# Tuning a minibinder against a GntR-type helix-turn-helix protein

The starting design was a helical minibinder of 72 residues, and its target was a bacterial HTH GntR-type domain-containing protein. All structures and binding outcomes described here were predicted by computation, and none was measured in an assay.

Target sequence: MIIEIDFNSDEALYLQLRNQIILGIATARIREGDELPSVRQLAGDIGINMHTVNKAYAVLKQEGFVKVDRRRGAVIAIDTDRAETIRELRKELKVILAKVSCKNISREEVHALIDEIYEDYGGID

Starting binder sequence: MLKLTKKEKEELKKIIEFSKEFKELYEAIEKGISEKEYNKKYYKLIEKEPEIAWIIFYAYLKYLKQKKERNQ

Structure prediction before any mutation:
Amino acid sequence: MIIEIDFNSDEALYLQLRNQIILGIATARIREGDELPSVRQLAGDIGINMHTVNKAYAVLKQEGFVKVDRRRGAVIAIDTDRAETIRELRKELKVILAKVSCKNISREEVHALIDEIYEDYGGID
Amino acid sequence: MLKLTKKEKEELKKIIEFSKEFKELYEAIEKGISEKEYNKKYYKLIEKEPEIAWIIFYAYLKYLKQKKERNQ
Repeated sequence: MIIEIDFNSDEALYLQLRNQIILGIATARIREGDELPSVRQLAGDIGINMHTVNKAYAVLKQEGFVKVDRRRGAVIAIDTDRAETIRELRKELKVILAKVSCKNISREEVHALIDEIYEDYGGID
Repeated sequence: MLKLTKKEKEELKKIIEFSKEFKELYEAIEKGISEKEYNKKYYKLIEKEPEIAWIIFYAYLKYLKQKKERNQ
């Protein structure tokens, strides 16, 4: 698994790691049932401390992307609770779309951008 | 008080059986733990048992969310 961390970014390291794992799942580079590396191994491979990896893994479990397995550790497992997913999506999109609307980015431009992003994810929907 | 799903309880039960430090911190979270006391115990746990420490952080996040909901 290739993880790229930008140590010069203002974004917290655990969020960068969490985001790259989610993007890896969305682009099918990481698949359901895959084992994430041990906390110690990933921390060493990337050059970050173990509590940063711990935070990323805990947040991924909270968000329904990871389960605990006693022998395998953190395993990719996707929780498909649609109602909760849609509620969280609506909350985040509301602010994002308000920002782009204030800057006069049209609905059509936003739809085109959404289509471009989905071209990278999990095949055609 | 921390509420967990049946699946989450089953996952934690296996870990609690094998780590005294994990069990003690988990029980403190259930009874209500301050942020300062949590951080102190968590950083000790991660040094000794890093491969299970992320699971206690998950439980703590859930505790905080449920505490916030009760106080609203």

The binder rested mainly on its fourth helix. There, Trp54 lay against target Asn54, Tyr57, Lys61, Val66, Val68 and Ala74, where a helix meets neighboring strands. Binder Phe57 and Tyr58 followed that target helix, Pro50 touched target Met50, Ile55 touched target Val68, and Glu51 hydrogen bonded to the backbone of target Val39 and Arg40.

From the binder's third helix, Tyr42, Tyr43 and Ile46 gathered around target His51. From its first helix, Glu11 formed a salt bridge with target Lys61. Each mutant below was built from and compared with the working design, meaning the best binder up to that point.

## 1. Tyrosine 58 to aspartate

With tyrosine 58 changed to aspartate, the binder was predicted to underperform the starting design. The tyrosine, on the fourth helix, had covered target Ala58, Lys61 and Gln62, whereas the mutant could not be placed reliably. A short carboxylate probably could not replace the ring's broad packing surface, even with a lysine nearby.

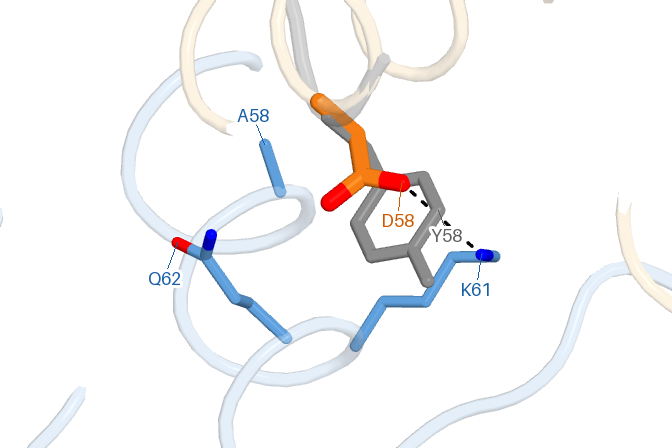
Binder tyrosine 58 (gray) to aspartate (orange), with target Ala58, Lys61 and Gln62 in blue. Throughout, dashed lines are the polar contacts of just the one model drawn; the text follows the consensus of the predictions, so the two can differ.

## 2. Alanine 53 to arginine

The alanine 53 to arginine mutant was computed to be a weaker binder than the working design. This fourth-helix alanine had only grazed target Asn54, and the arginine version had no dependable binding pose. One plausible reading is that a long, charged side chain lacked room here.

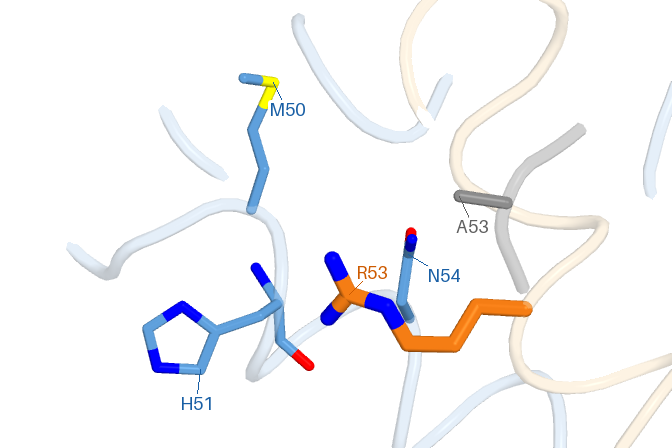
Binder alanine 53 to arginine, overlaid on the earlier design's pose, with target Met50, His51 and Asn54.

## 3. Leucine 61 to phenylalanine

Changing leucine 61 to phenylalanine had an unfavorable effect on predicted binding. Farther along the fourth helix, the leucine had brushed target Ala58, Val59 and Gln62. A larger, rigid ring may have fitted this edge poorly, although the mutant's placement was too uncertain to show a clash.

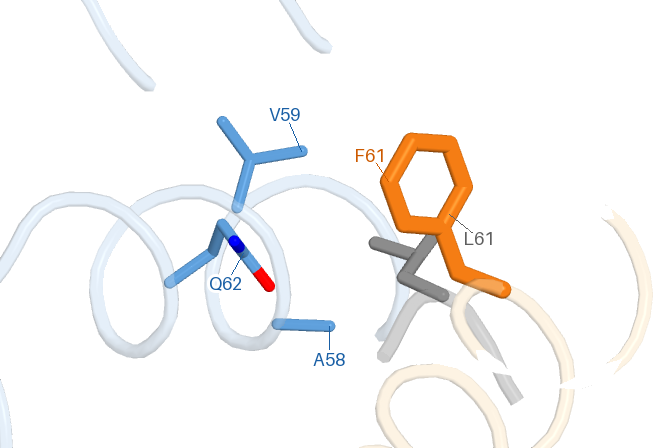
Binder leucine 61 to phenylalanine, beside target Ala58, Val59 and Gln62.

## 4. Isoleucine 46 to glutamate

For isoleucine 46 to glutamate, modelled binding was lower, and the starting design stayed in place. The isoleucine had leaned from the third helix against target Met50 and His51. No trustworthy pose emerged for the mutant, but partly burying a charge against methionine would be expected to carry a cost.

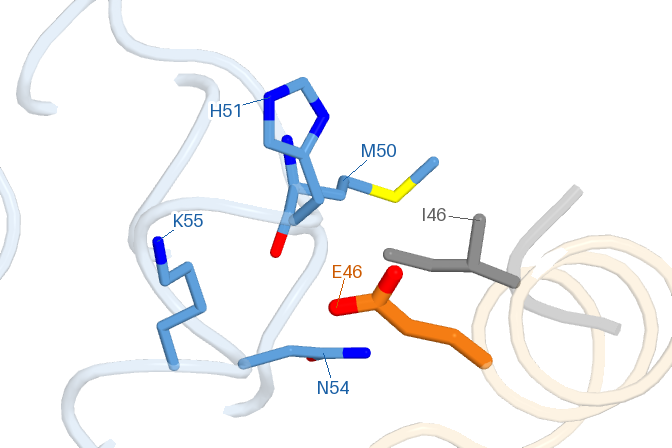
Binder isoleucine 46 to glutamate, overlaid on the earlier design's pose, with target Met50, His51, Asn54 and Lys55.

## 5. Phenylalanine 18 to glutamate

The phenylalanine 18 to glutamate mutation increased predicted affinity and entered the working design. On the first helix, the phenylalanine had made no lasting target contact, while the glutamate just reached target Arg70. Binder Trp54 also gained contact with target Ala58. The benefit may have come from replacing a nonpolar ring with a negative charge near a positive one.

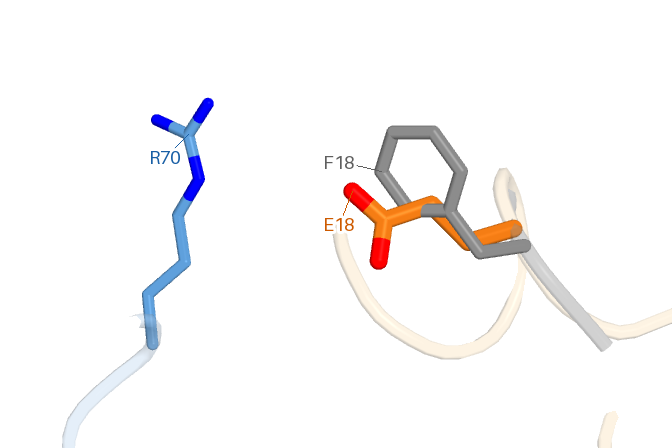
Binder phenylalanine 18 to glutamate, with target Arg70.

## 6. Lysine 14 to tyrosine

Mutating lysine 14 to tyrosine made the binder stickier toward the target in the prediction, and the change was kept. The first-helix lysine had lain against target Arg70 alone, but the tyrosine met both target Arg70 and Val68. An aromatic ring can rest on arginine and valine alike, and removing the lysine probably also eased repulsion between positive charges.

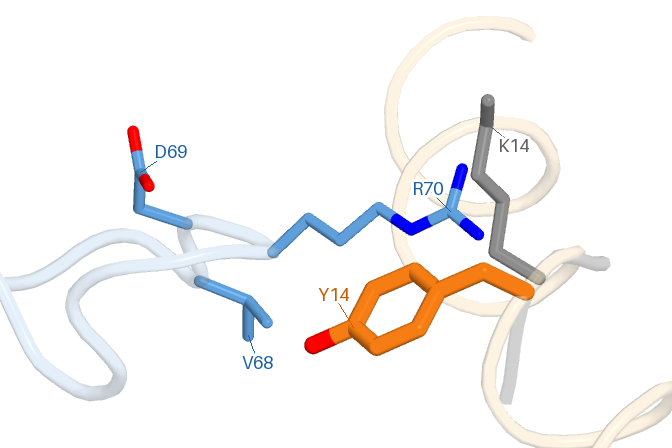
Binder lysine 14 to tyrosine, with target Val68, Asp69 and Arg70.

## 7. Tryptophan 54 to phenylalanine

With tryptophan 54 changed to phenylalanine, the binder was predicted to fall far short of the working design. The smaller ring still met target Asn54, Tyr57, Val68 and Ala74, and the residue made a backbone hydrogen bond to that asparagine, but it lost target Ala58, Lys61 and Val66. Elsewhere, binder Tyr42 lost its hydrogen bond to target Asn54, and binder Tyr43 left target His51. A single ring apparently underfilled this central site.

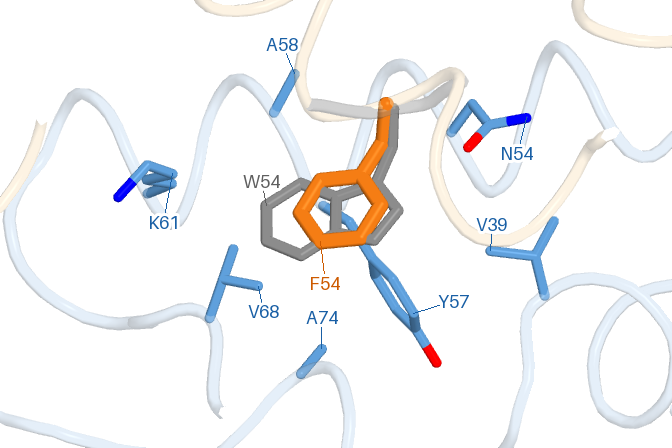
Binder tryptophan 54 to phenylalanine, among target Asn54, Tyr57, Ala58, Lys61, Val68 and Ala74.

## 8. Glutamate 51 to isoleucine

The glutamate 51 to isoleucine mutant was by far the weaker binder in the computed comparison. Near the start of the fourth helix, the glutamate had nestled against target Ser38 and Val39 and hydrogen bonded to the backbone of target Val39 and Arg40. An isoleucine side chain cannot accept such bonds, which may explain why the mutant found no convincing pose.

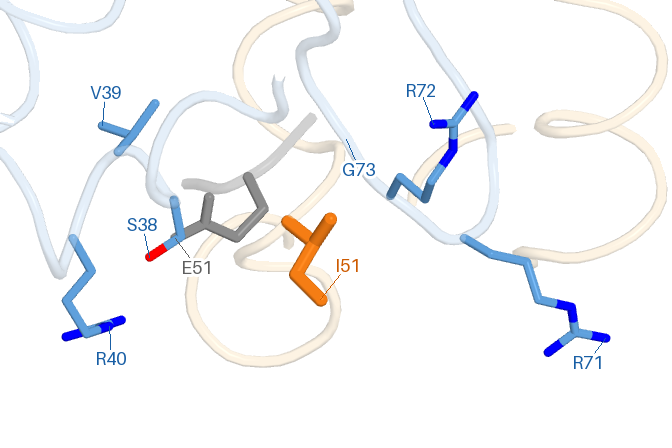
Binder glutamate 51 to isoleucine, with target Ser38, Val39 and Arg40.

## 9. Alanine 53 to glycine

The predicted effect of alanine 53 to glycine was favorable, and the mutation was carried forward. Either residue only skimmed target Asn54, but the surroundings shifted. Binder Trp54 gained a backbone hydrogen bond to target Asn54 and lost target Ala58, which binder Leu61 now packed against. Binder Ile46 parted from target Met50 and His51.

Glycine usually destabilizes a helix. Taken with the arginine result, its advantage here suggests that less bulk let the fourth helix settle more comfortably against the target.

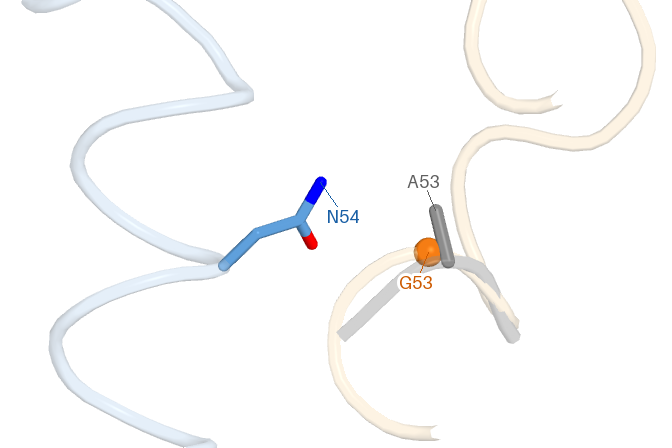
Binder alanine 53 to glycine, beside target Asn54.

## 10. Leucine 61 to glutamine

For leucine 61 to glutamine, computed binding was higher, and this mutant became the working design. The leucine had rested on target Ala58, whereas the glutamine held no persistent contact, so the contacts do not explain the gain. A flexible polar residue may simply have suited this edge better than leucine or phenylalanine.

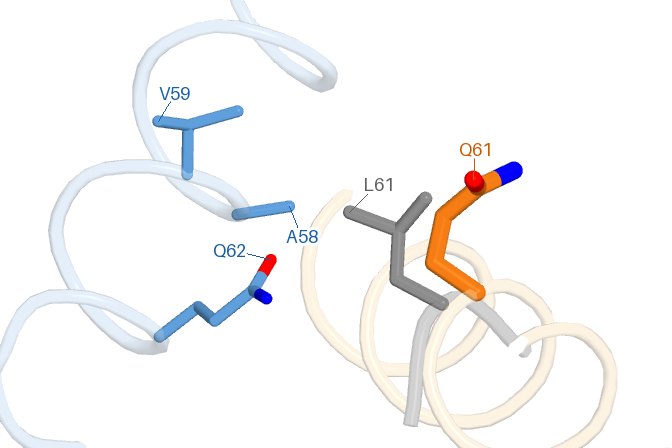
Binder leucine 61 to glutamine, with target Ala58, Val59 and Gln62.

## 11. Glutamate 11 to aspartate

The glutamate 11 to aspartate mutation sharply decreased predicted affinity. From the first helix, the glutamate had paired with target Lys61 and lain against target Val68. Aspartate lost the salt bridge and scarcely reached the valine. Because it carries the same charge on a chain one carbon shorter, reach appeared to matter here.

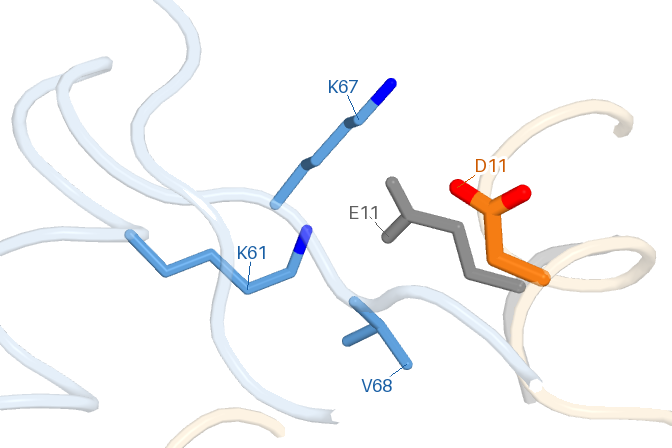
Binder glutamate 11 to aspartate, with target Lys61, Lys67 and Val68.

## 12. Glutamate 11 to tryptophan

Changing glutamate 11 to tryptophan left the modelled binder much less sticky toward the target. The tryptophan kept contact with target Val68 but could form no salt bridge. Binder Glu8 paired with target Lys61 instead, apparently without making up the loss. Together with the aspartate result, this pointed to a need for both charge and length at position 11.

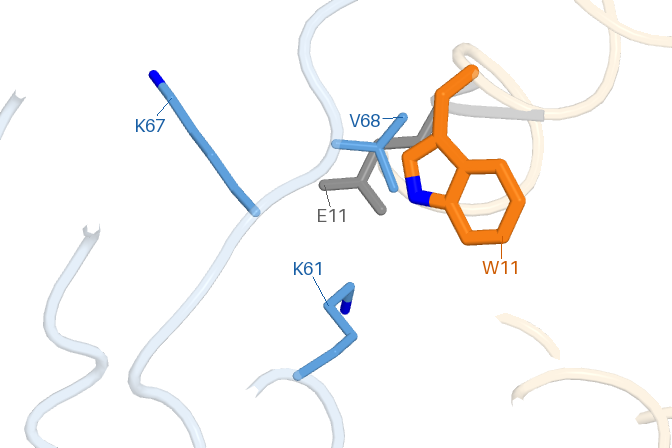
Binder glutamate 11 to tryptophan, with target Lys61, Lys67 and Val68.

## 13. Glutamate 51 to asparagine

With glutamate 51 changed to asparagine, the binder was predicted to underperform the working design by a wide margin. Asparagine kept contact with target Ser38 and the hydrogen bond to the target Val39 backbone, but lost the packing against that valine and the bond to target Arg40. New contacts from binder Pro50 to target Arg40 and from binder Ile55 to target Lys61 did not compensate. A short, neutral amide seemed unable to span the backbone groups as the carboxylate had.

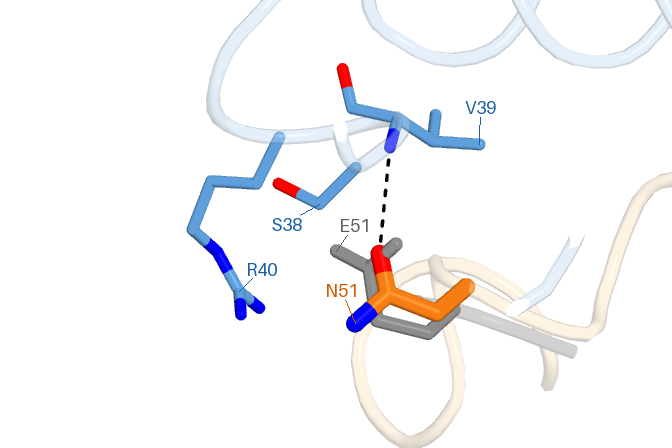
Binder glutamate 51 to asparagine, with target Ser38, Val39 and Arg40.

## 14. Tryptophan 54 to phenylalanine

The tryptophan 54 to phenylalanine mutant, now built on the design carrying Gly53 and Gln61, was the weaker binder in the prediction, though less dramatically than before. Phenylalanine kept the backbone hydrogen bond to target Asn54 and gained target Ala58, but again lost target Lys61 and Val66.

Binder Ile46 picked up target His51 and binder Pro50 met target Arg40, while binder Tyr42 lost its bond to target Asn54 and binder Tyr58 left target Ala58. In both backgrounds, the smaller ring seemed to cover too little of the site.

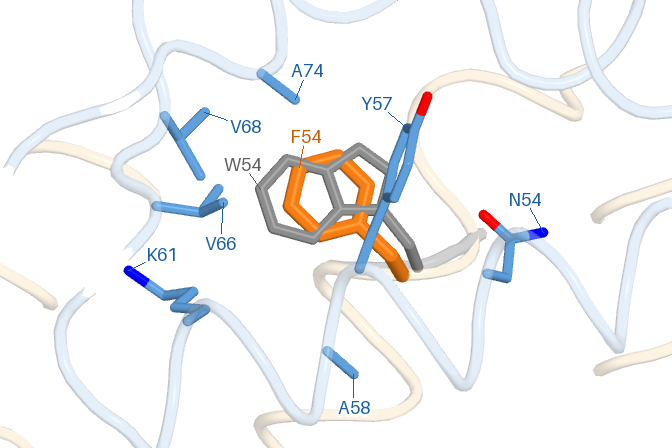
Binder tryptophan 54 to phenylalanine, among target Asn54, Tyr57, Ala58, Lys61, Val66, Val68 and Ala74.

## 15. Tryptophan 54 to methionine

The computed effect of tryptophan 54 to methionine on binding was strongly unfavorable. Tryptophan had bridged the target's helix and strands, while the mutant could not be positioned with any certainty. Methionine is nonpolar but slender and flexible, so hydrophobicity alone was probably insufficient.

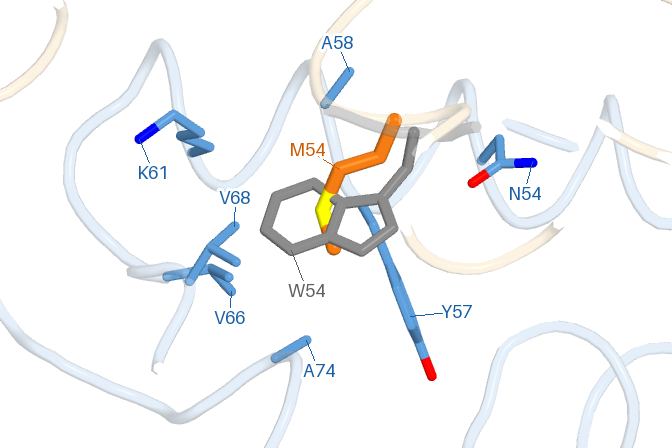
Binder tryptophan 54 to methionine, among target Asn54, Tyr57, Lys61, Val66, Val68 and Ala74.

## 16. Lysine 65 to asparagine

For lysine 65 to asparagine, predicted binding held about steady, and the lysine was retained. Late in the fourth helix, both residues made only glancing contact with target Gln62, consistent with a position that contributed little.

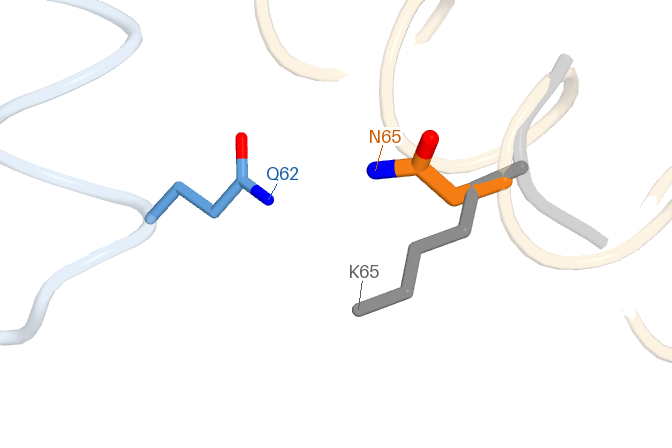
Binder lysine 65 to asparagine, beside target Gln62.

## 17. Tryptophan 54 to serine

The tryptophan 54 to serine mutation greatly decreased modelled affinity. Serine kept the backbone hydrogen bond and touched target Asn54, Tyr57 and Ala58, but lost target Lys61, Val66, Val68 and Ala74. Binder Glu11, Tyr14 and Tyr58 also lost their packing against target Val68, Arg70 and Ala58, respectively.

Target Arg70 instead formed a salt bridge with binder Glu49 and touched binder Ile52, while binder Lys7 came near the like charge of target Lys67. Removing the large ring appeared to unsettle the wider interface.

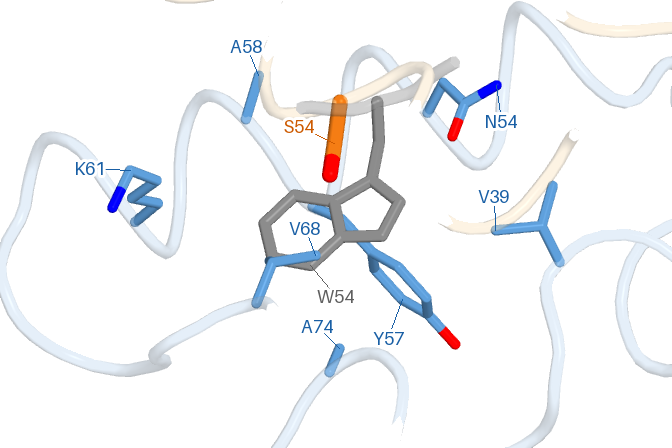
Binder tryptophan 54 to serine, among target Asn54, Tyr57, Ala58, Lys61, Val68 and Ala74.

## 18. Lysine 7 to threonine

Mutating lysine 7 to threonine left the binder about as sticky as before in the prediction, and the change was not adopted. Neither residue engaged the target consistently from this first-helix position. Binder Glu11 gained a hydrogen bond to the backbone of target Val68, with no evident benefit.

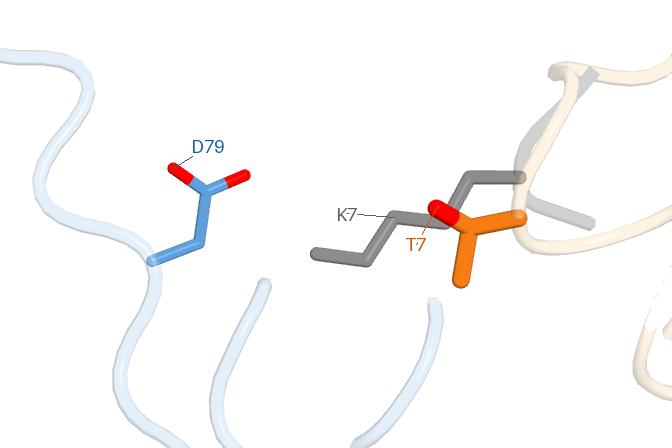
Binder lysine 7 to threonine, with target Asp79.

## 19. Glutamate 51 to alanine

With glutamate 51 changed to alanine, the binder was predicted to perform far below the working design. Alanine held no stable target contact, giving up the packing and backbone hydrogen bonds around target Ser38, Val39 and Arg40. As with isoleucine and asparagine, the missing carboxylate was the likely cause.

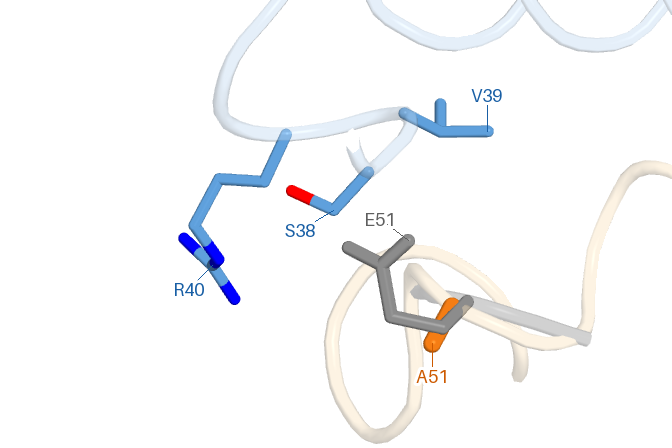
Binder glutamate 51 to alanine, with target Ser38, Val39 and Arg40.

## The final design

The best design overall was mutant 10, which combined lysine 14 to tyrosine, phenylalanine 18 to glutamate, alanine 53 to glycine and leucine 61 to glutamine.

Final binder sequence: MLKLTKKEKEELKYIIEESKEFKELYEAIEKGISEKEYNKKYYKLIEKEPEIGWIIFYAYQKYLKQKKERNQ

It was predicted to bind far better than the starting design, and its interface was modelled with confidence. In this complex, binder Glu18 formed a salt bridge with target Arg70, and binder Tyr42 hydrogen bonded to both target His51 and Asn54.

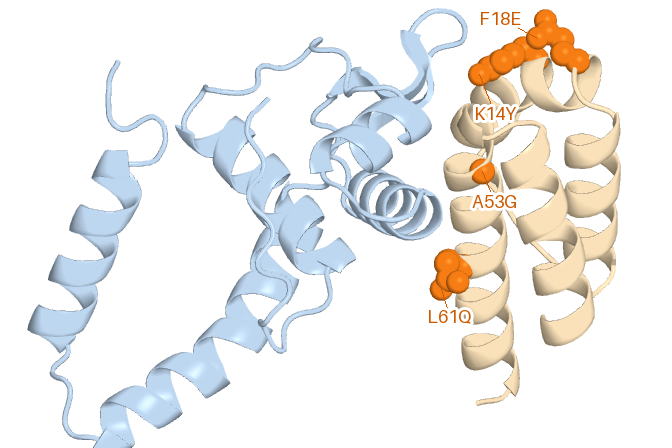
The whole final complex, with the target in pale blue, the binder in pale orange and the side chains that differ from the start as orange spheres.

## What this target wants from a binder

The predictions favored three binder anchors above all: a tryptophan at 54 to span the target's helix and strands, a glutamate at 51 to accept hydrogen bonds from the backbone of target Val39 and Arg40, and a glutamate at 11 to reach target Lys61. Every replacement tried at these positions lowered predicted binding, including conservative ones.

Around the anchors, the predictions favored tyrosine at binder position 58 against the target helix, tyrosine at 14 against target Val68 and Arg70, and glutamate at 18 near that arginine. They also preferred glycine at binder position 53 and polar glutamine at 61. Binder Tyr42, Tyr43, Pro50, Ile55 and Phe57 completed the interface but were never varied, while positions 7 and 65 each tolerated the one polar substitution tried.

The changes to avoid, by these predictions, were shrinking the central ring, shortening or neutralizing the anchoring glutamates, adding bulk at binder positions 53 or 61, and placing an acid where Tyr58 or, in the starting design, Ile46 lay against the target.